Target, a tyrosine-protein phosphatase from Gracilibacillus: MFTRLSLPPRYIPGKFENNKDSIINLVKKLNDTLQKEKIKISILPSQTIRIDGKMIEQLTQSKLIGYGTDPTYIFIEIMYDHIPQYTQQLCYDLQLIGFKPVLVHPEKNNVIQEEPNTLYSLVKNGALVQISAKSICGKKGRKIQKCAQQLLKHNLVHFVGSDTAETKRYFLQPAWKILKRNLPIEQFYLLQENMNLLEEAKTVQGEEPQRIKKKKILGII

Starting design, a 63-residue minibinder: MEKLRFSVLVKAREGKFKSLEELEEELEKFKEVLSEFGLKIISEEYFKNDKGNYSAIVPIEEQ

In silico complex, binder last:
């Protein structure tokens, strides 16, 4: 029985610091090891961060890490039941210090479902948006699916992701099939190009966002 | 004390993964490398672009 030929220790147990530079160095060491062992992947550091009023402080103290270098994307998970009142200011402040905020799964947020122009305002001011493939496919219910469709129709969506941790049931291919069928062809290819640009950690250029009109609401709003 | 936790985008180093299964095979090898560093994957979020490339965002933490 052969053990794997010893690799030199890459990591001192219990002494790893949870900061940006340490994570970047660790990712470099991981990539070097992956290449040495002919494993066919490369990795780029990223972090999805639950929205928090202290995010600017944590980023400036290098306690959080974004994705990419120029631009640097900050993926922000939004709660389901509310939008913190500081959200607009946070997105503005992130951009002021050089980050691109990406709001993750806003179609699952009850406030955005009821008042989607809340998201329009954030996108108009530079936020990017990722929605879930499950939302597009209707696997999170009709209310969330309709919200996702509405956001897509108004150029409020830049990325599509799939969160499947346990069953490996992947909704990306069905979601892209639905999008190809239901979106203008130019928007469909723009979304796919955005995914290519994100993979390369390059700047995403979105189309002008559109305000959502409440066409079935006859004077109520 | 808070465990080290960060995410990475996992993509093909050269070319593309032609199937999700190909990415999953390499991801299993990645998990072995992570274990040598005292790290583990918490979950996976998979992506597919218009060229058929598969990638994943995976959160990683100390074991």
């Amino acid at each position: 029985m052969f053990t794997r030929l010893s690799l030199p220790p890459r990591y001192i147990p219990g002494k790893f610091e949870n900061n940006k530079d340490s994570i970047i160095n660790l990712v470099k060491k991981l990539n070097d090891t992956l290449q040495k062992e002919k494993i066919k992947i490369s990795i780029l550091p990223s972090q999805t961060i639950r929205i928090d009023g202290k995010m600017i402080e944590q980023l400036t103290q290098s306690k959080l890490i974004g994705y990419g270098t120029d631009p640097t994307y900050i993926f922000i998970e939004i709660m389901y039941d509310h939008i913190p009142q500081y959200t607009q200011q946070l997105c503005y402040d992130l951009q002021l210090i050089g980050f691109k905020p990406v709001l993750v799964h806003p179609e699952k947020n009850n406030v955005i479902q009821e008042e989607p122009n809340t998201l329009y305002s954030l996108v108009k001011n530079g936020a990017l948006v990722q929605i879930s493939a499950k939302s597009i496919c209707g696997k999170k219910g009709r209310k969330i699916q309709k919200c996702a469709q509405q956001l897509l129709k108004h150029n409020l969506v830049h990325f599509v992701g799939s969160d499947t941790a346990e069953t490996k049931r992947y909704f990306l291919q069905p979601a892209w099939k639905i999008l190809k069928r239901n979106l203008p062809i130019e928007q469909f290819y723009l979304l796919q190009e955005n995914m290519n640009l994100l993979e390369e950690a390059k700047t995403v250029q979105g189309e002008e966002p559109q305000r959502i009109k409440k066409k079935k609401i006859l004077g109520i709003i | 004390m808070e465990k080290l936790r960060f995410s990475v985008l996992v993509k093909a180093r050269e070319g593309k993964f032609k199937s999700l299964e190909e990415l999953e095979e390499e991801l299993e090898k990645f998990k072995e490398v992570l274990s040598e560093f005292g790290l583990k994957i918490i979950s996976e979020e998979y992506f597919k672009n218009d060229k058929g490339n598969y990638s994943a965002i995976v959160p990683i933490e100390e074991q």

The site centered on an exposed target strand, from Ile41 to Ser46, which paired with the binder's first strand through backbone hydrogen bonds. On one side, the binder covered a hydrophobic helical face bearing target Ile23, Leu26, Val27, Leu30 and Leu34. On the other, its third strand reached target Gln130, Ser162, Met195 and Asn196.

All structures and binding changes described here came from computational prediction, not from experiment. Each variant was compared with the parent sequence, the best design up to that point.

## Variant 1: positions 54 and 62

Tyr54Pro with Glu62Val was predicted to be neutral. Binder position 54, in the fourth strand, had no consistent target contact as either residue. Glu62 had grazed target Phe16, whereas valine rested against target Pro13. Proline usually suits strands poorly, but the pair showed no net cost.

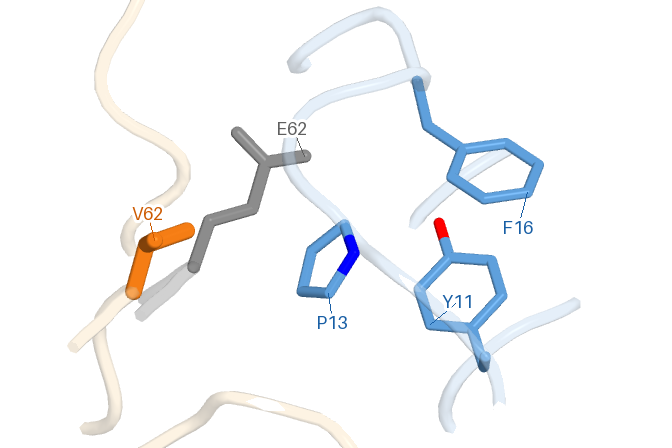
Glu62Val near target Tyr11, Pro13 and Phe16, with the old side chain in gray, the new one in orange and target residues in blue. Dashes in these pictures mark polar contacts in a single prediction; the text goes by what most predictions agree on, which may be fewer bonds.

## Variant 2: position 20

Leu20Lys left predicted binding about the same. This position in the binder's first helix made no lasting contact with the target before or after, which probably explains why a charge was tolerated.

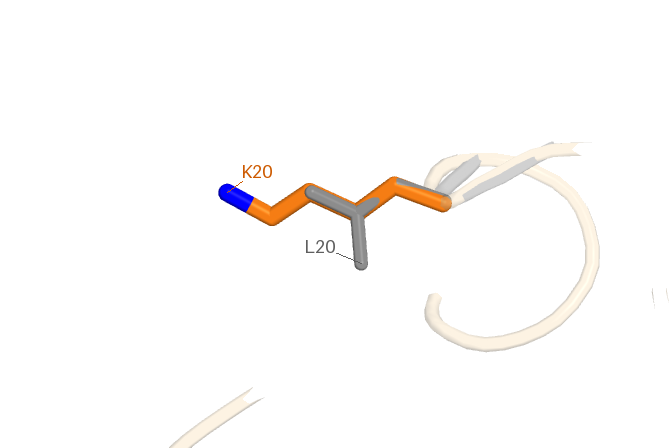
Leu20Lys, with the old binder overlaid on the new pose and no target residue close enough to draw.

## Variant 3: positions 4 and 44

Leu4Phe and Glu44Ala together came out level with the parent sequence in the prediction. Binder Leu4, in a loop, had lain against target Phe16, Asn18 and Ile23, and the larger ring also reached Glu17 and Leu26. Position 44 only skimmed the target around Thr164 in either form. Wider contact did not bring a predicted gain.

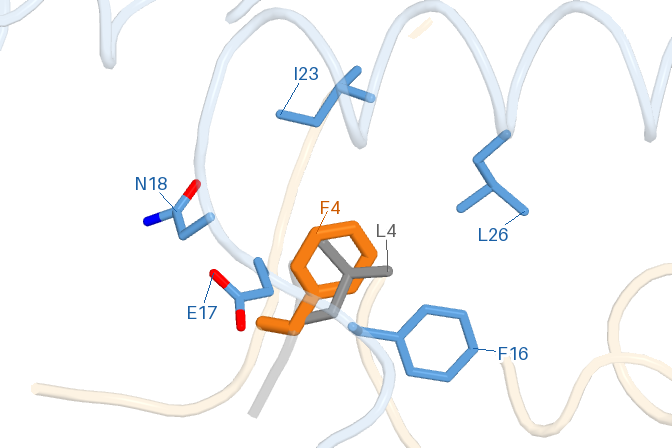
Leu4Phe among target Phe16, Glu17, Asn18, Ile23 and Leu26.

## Variant 4: position 6

Phe6Leu was predicted to be neutral. In the binder's first strand, Phe6 had covered target Ile23, Leu26 and Val27. Leucine kept Ile23, gave up the other two and met target Pro45 instead. A smaller hydrophobic side chain apparently sufficed on this nonpolar surface.

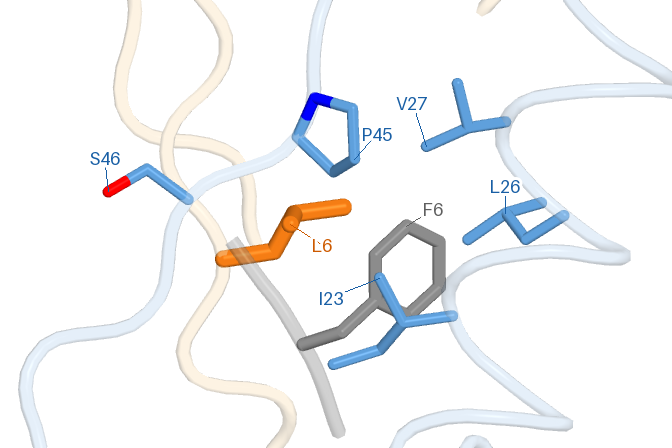
Phe6Leu with target Ile23, Leu26, Val27 and Pro45.

## Variant 5: positions 11 and 29

Combining Lys11Ile with Lys29Thr made no appreciable difference to predicted binding. Binder Ile11 retained the backbone hydrogen bond to target Ser42 and added packing against Ser42 and Glu199. In the binder's helix, Thr29 touched target Ile39 as lysine had. Neither original contact seemed to require a positive charge.

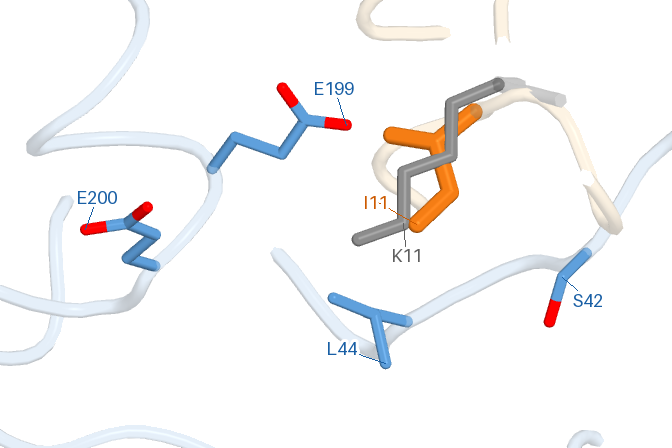
Lys11Ile beside target Ser42, Leu44, Glu199 and Glu200.

## Variant 6: positions 9 and 32

The prediction for Leu9Ile with Glu32Phe was essentially unchanged. Binder Leu9 had formed a backbone hydrogen bond with target Leu44 and packed against Leu44 and Tyr67. Isoleucine preserved the bond and the Tyr67 contact, exchanging its Leu44 packing for Ser46. Helix position 32 had no steady target partner either way.

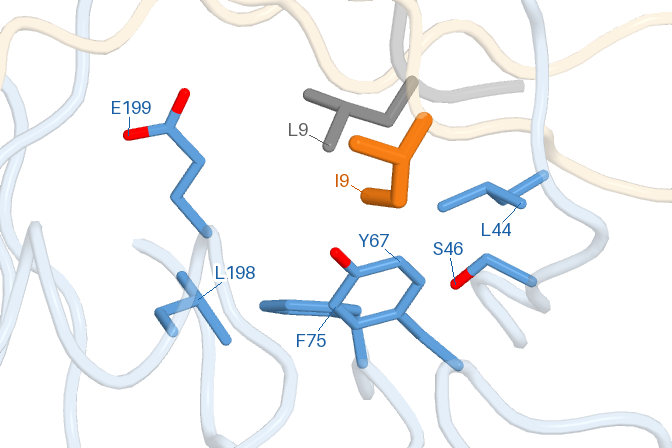
Leu9Ile near target Leu44, Ser46, Tyr67 and Phe75.

## Variant 7: positions 9 and 62

Leu9Ala plus Glu62Lys was predicted to be neutral. Alanine lost the packing against target Leu44 and Tyr67 but kept the backbone bond, while binder Lys62 lost glutamate's faint touch on target Phe16. Leucine's side chain therefore seemed to have contributed little.

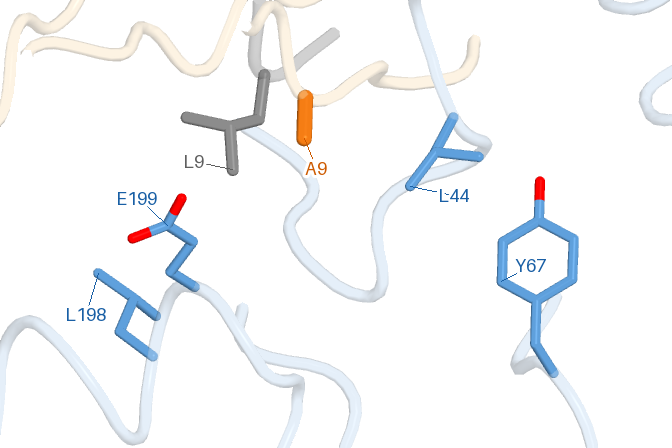
Leu9Ala with target Leu44, Tyr67, Leu198 and Glu199.

## Variant 8: position 19

With Ser19Leu, predicted binding held steady. Neither residue in this binder loop engaged the target, so the added hydrophobic surface had no partner. A salt bridge appeared elsewhere, between binder Glu36 and target Arg10, without changing the outcome.

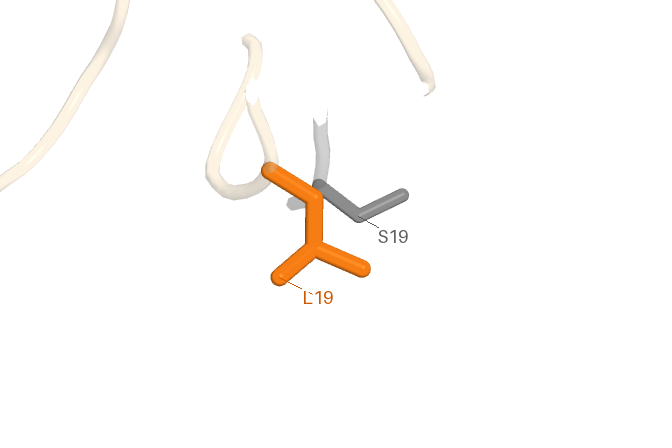
Ser19Leu, with no target residue near enough to show.

## Variant 9: position 37

Phe37Asp came out about even in the prediction. From the binder's first helix, Phe37 had leaned on target Leu26, Leu30 and Thr33, whereas aspartate only brushed Phe16 and Leu30. Replacing such packing with a charge would ordinarily be costly, and the contacts did not explain the tolerance.

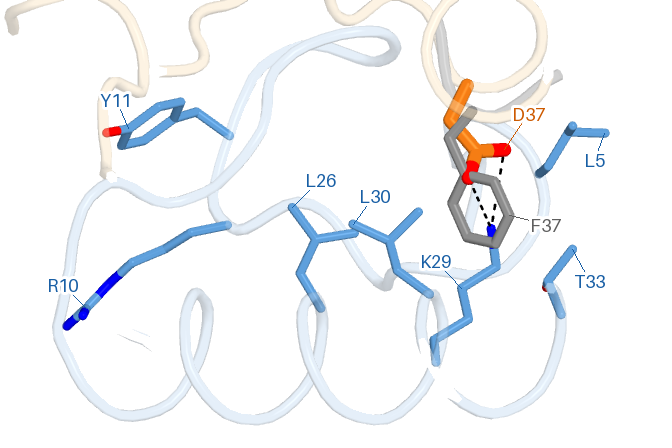
Phe37Asp near target Leu26, Lys29, Leu30 and Thr33.

## Variant 10: position 32

Glu32Asp brought neither a predicted gain nor a loss. Glutamate had made no regular target contact, and the shorter acid only just reached target Arg4. The opposite charges probably met too fleetingly to matter.

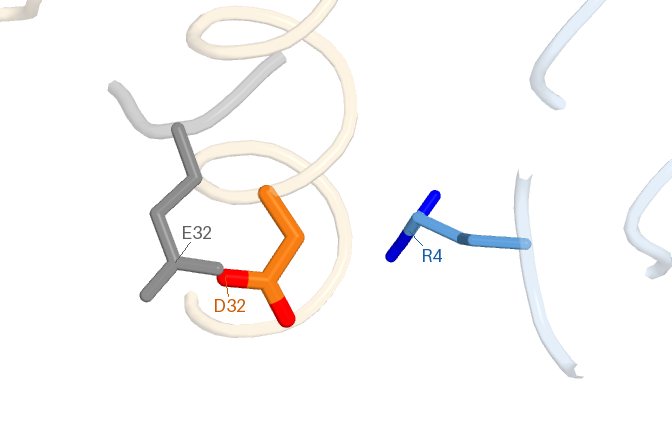
Glu32Asp and target Arg4.

## Variant 11: positions 17 and 32

Phe17Trp with Glu32Arg was predicted to be neutral. In its binder loop, tryptophan lay against target Lys40 and Ile41 just as phenylalanine had, so the larger ring found no new partner. Binder Arg32 stayed clear of the target, like the glutamate it replaced.

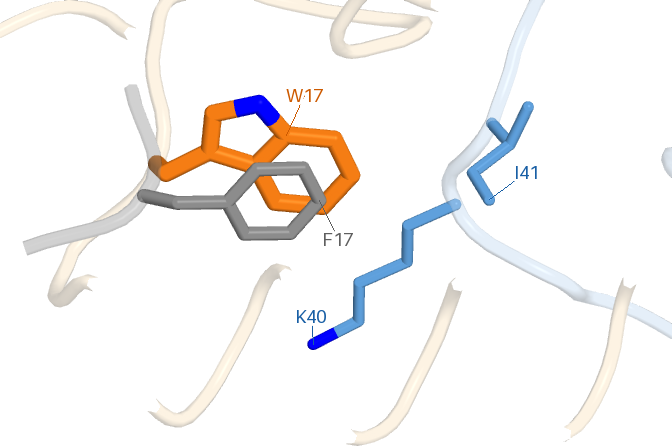
Phe17Trp against target Lys40 and Ile41.

## Variant 12: position 6

Phe6His was predicted to diminish binding. Histidine retained target Ile23 but lost Leu26 and Val27, and binder Leu4 slipped off target Phe16. Leucine at position 6 had also lost Leu26 and Val27 without penalty, so the likelier cause was a polar ring on a hydrophobic surface, with no compensating contact at target Pro45.

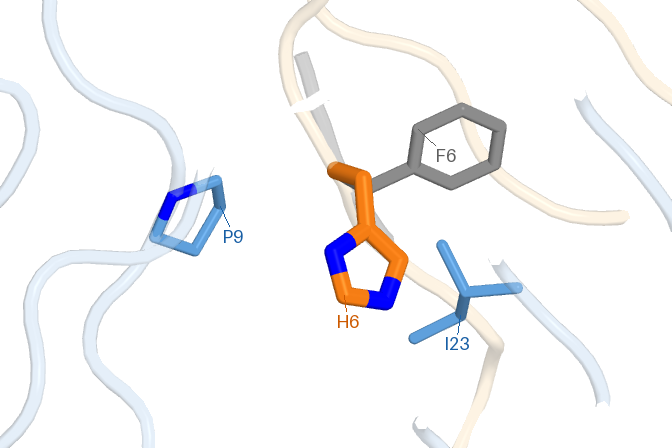
Phe6His near target Pro9 and Ile23, with the old binder overlaid on the new pose.

## Variant 13: position 55

Ser55Phe was predicted to boost binding greatly. In the binder's fourth strand, serine had scarcely reached target Glu199. Phenylalanine packed against both Leu198 and Glu199 on that target helix. The ring probably buried the leucine and the nonpolar stem of the glutamate, a surface that serine was too small to cover. Binder Ser7 also gained hydrogen bonds to target Thr48. This variant became the parent sequence.

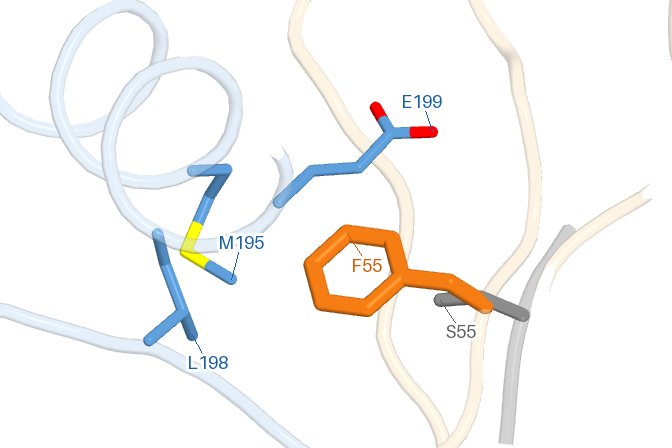
Ser55Phe beside target Met195, Leu198 and Glu199.

## Variant 14: positions 9 and 57

Leu9Met with Ile57Arg came out ahead in the prediction. Binder Leu9, which in this parent lay against target Glu199, gave way to a flexible methionine that reached target Tyr67 and Phe75 and kept the backbone bond to Leu44.

Binder Ile57, in the fourth strand, had packed against target Phe75 and Leu198. Arginine gave up Leu198, stayed on Phe75 and formed hydrogen bonds to target Thr48 and Gln130, while binder Ser7 lost its bonds to Thr48. Arginine's long stem and polar tip plausibly suited this mixed surface, but neither substitution was tested alone, so the credit could not be divided. Both were carried into the new parent sequence.

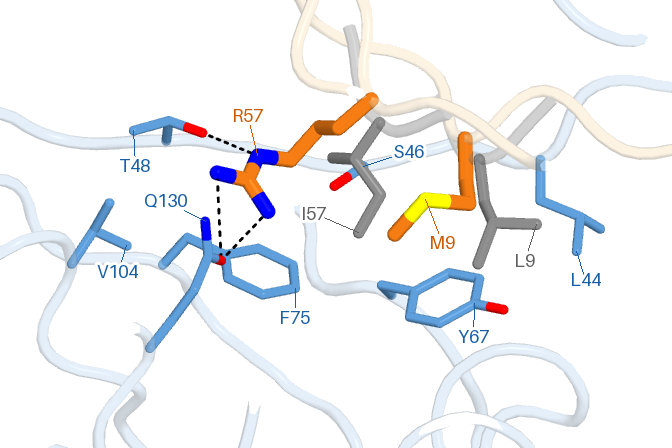
Leu9Met and Ile57Arg among target Leu44, Thr48, Tyr67, Phe75 and Gln130.

## Variant 15: position 62

Glu62Gln had no appreciable effect on predicted binding. Both side chains rested against target Phe16, suggesting that this contact near the binder's end did not depend on charge.

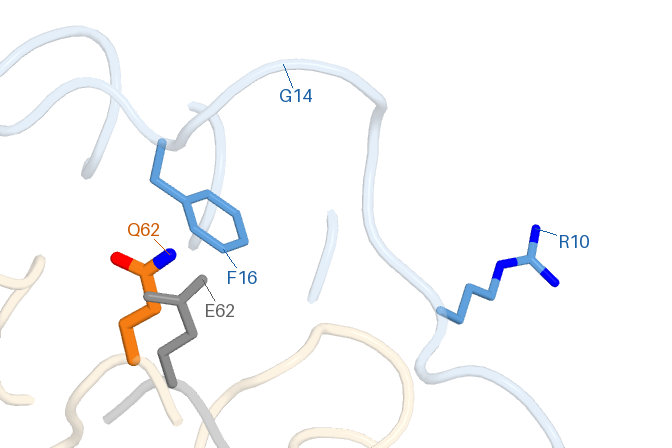
Glu62Gln near target Arg10, Gly14 and Phe16.

## Variant 16: positions 46 and 47

Predicted binding was weaker with Tyr46His and Phe47Gln. In the binder's third strand, His46 kept the backbone bond to target Ser162. Binder Phe47 had nestled among target Gln130, Val160, Gly161, Met195 and Leu198, whereas glutamine packed only against Met195 and hydrogen-bonded to Gln130. Binder Arg57 lost its own bond to Gln130, and binder Glu45 lost bonds to target His105 and Ser162. Emptying a largely hydrophobic pocket was the likely cause, although the two substitutions were not separated.

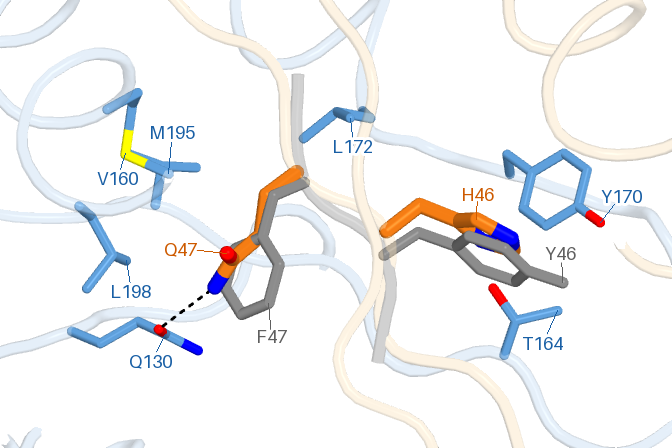
Phe47Gln and Tyr46His with target Gln130, Val160, Thr164, Met195 and Leu198.

## The resulting design

The best design was variant 14: MEKLRFSVMVKAREGKFKSLEELEEELEKFKEVLSEFGLKIISEEYFKNDKGNYFARVPIEEQ

It carried Leu9Met, Ser55Phe and Ile57Arg, had a confidently modelled interface and showed a large predicted gain over the start.

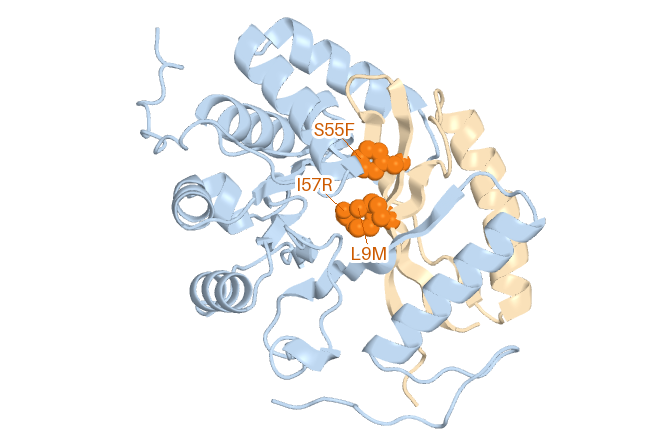
The final complex, with the target in pale blue, the binder in pale orange and the substituted side chains as orange spheres.

## What the target wanted

The modelled interface rested on backbone pairing between binder positions 7, 9, 11 and 13 and target Ser46, Leu44, Ser42 and Lys40, and between binder position 46 and target Ser162. Binder Val8, Arg13, Phe30 and Leu34 added side-chain contacts, although their importance was never tested.

The predictions most clearly favored a large hydrophobic side chain, phenylalanine, at binder position 55, against target Leu198 and Glu199. They also favored keeping phenylalanine at 47, near target Val160 and Met195, and phenylalanine or leucine at 6, over target Ile23. Met9 and Arg57 were favored as a pair, combining packing on target Tyr67 and Phe75 with hydrogen bonds to Thr48 and Gln130.

The changes to avoid, by these predictions, were histidine at position 6 and the combination of His46 with Gln47, both of which put polar groups on hydrophobic target surface. Substitutions at binder positions 19, 20, 32 and 62, away from the target or at its margin, offered no predicted benefit.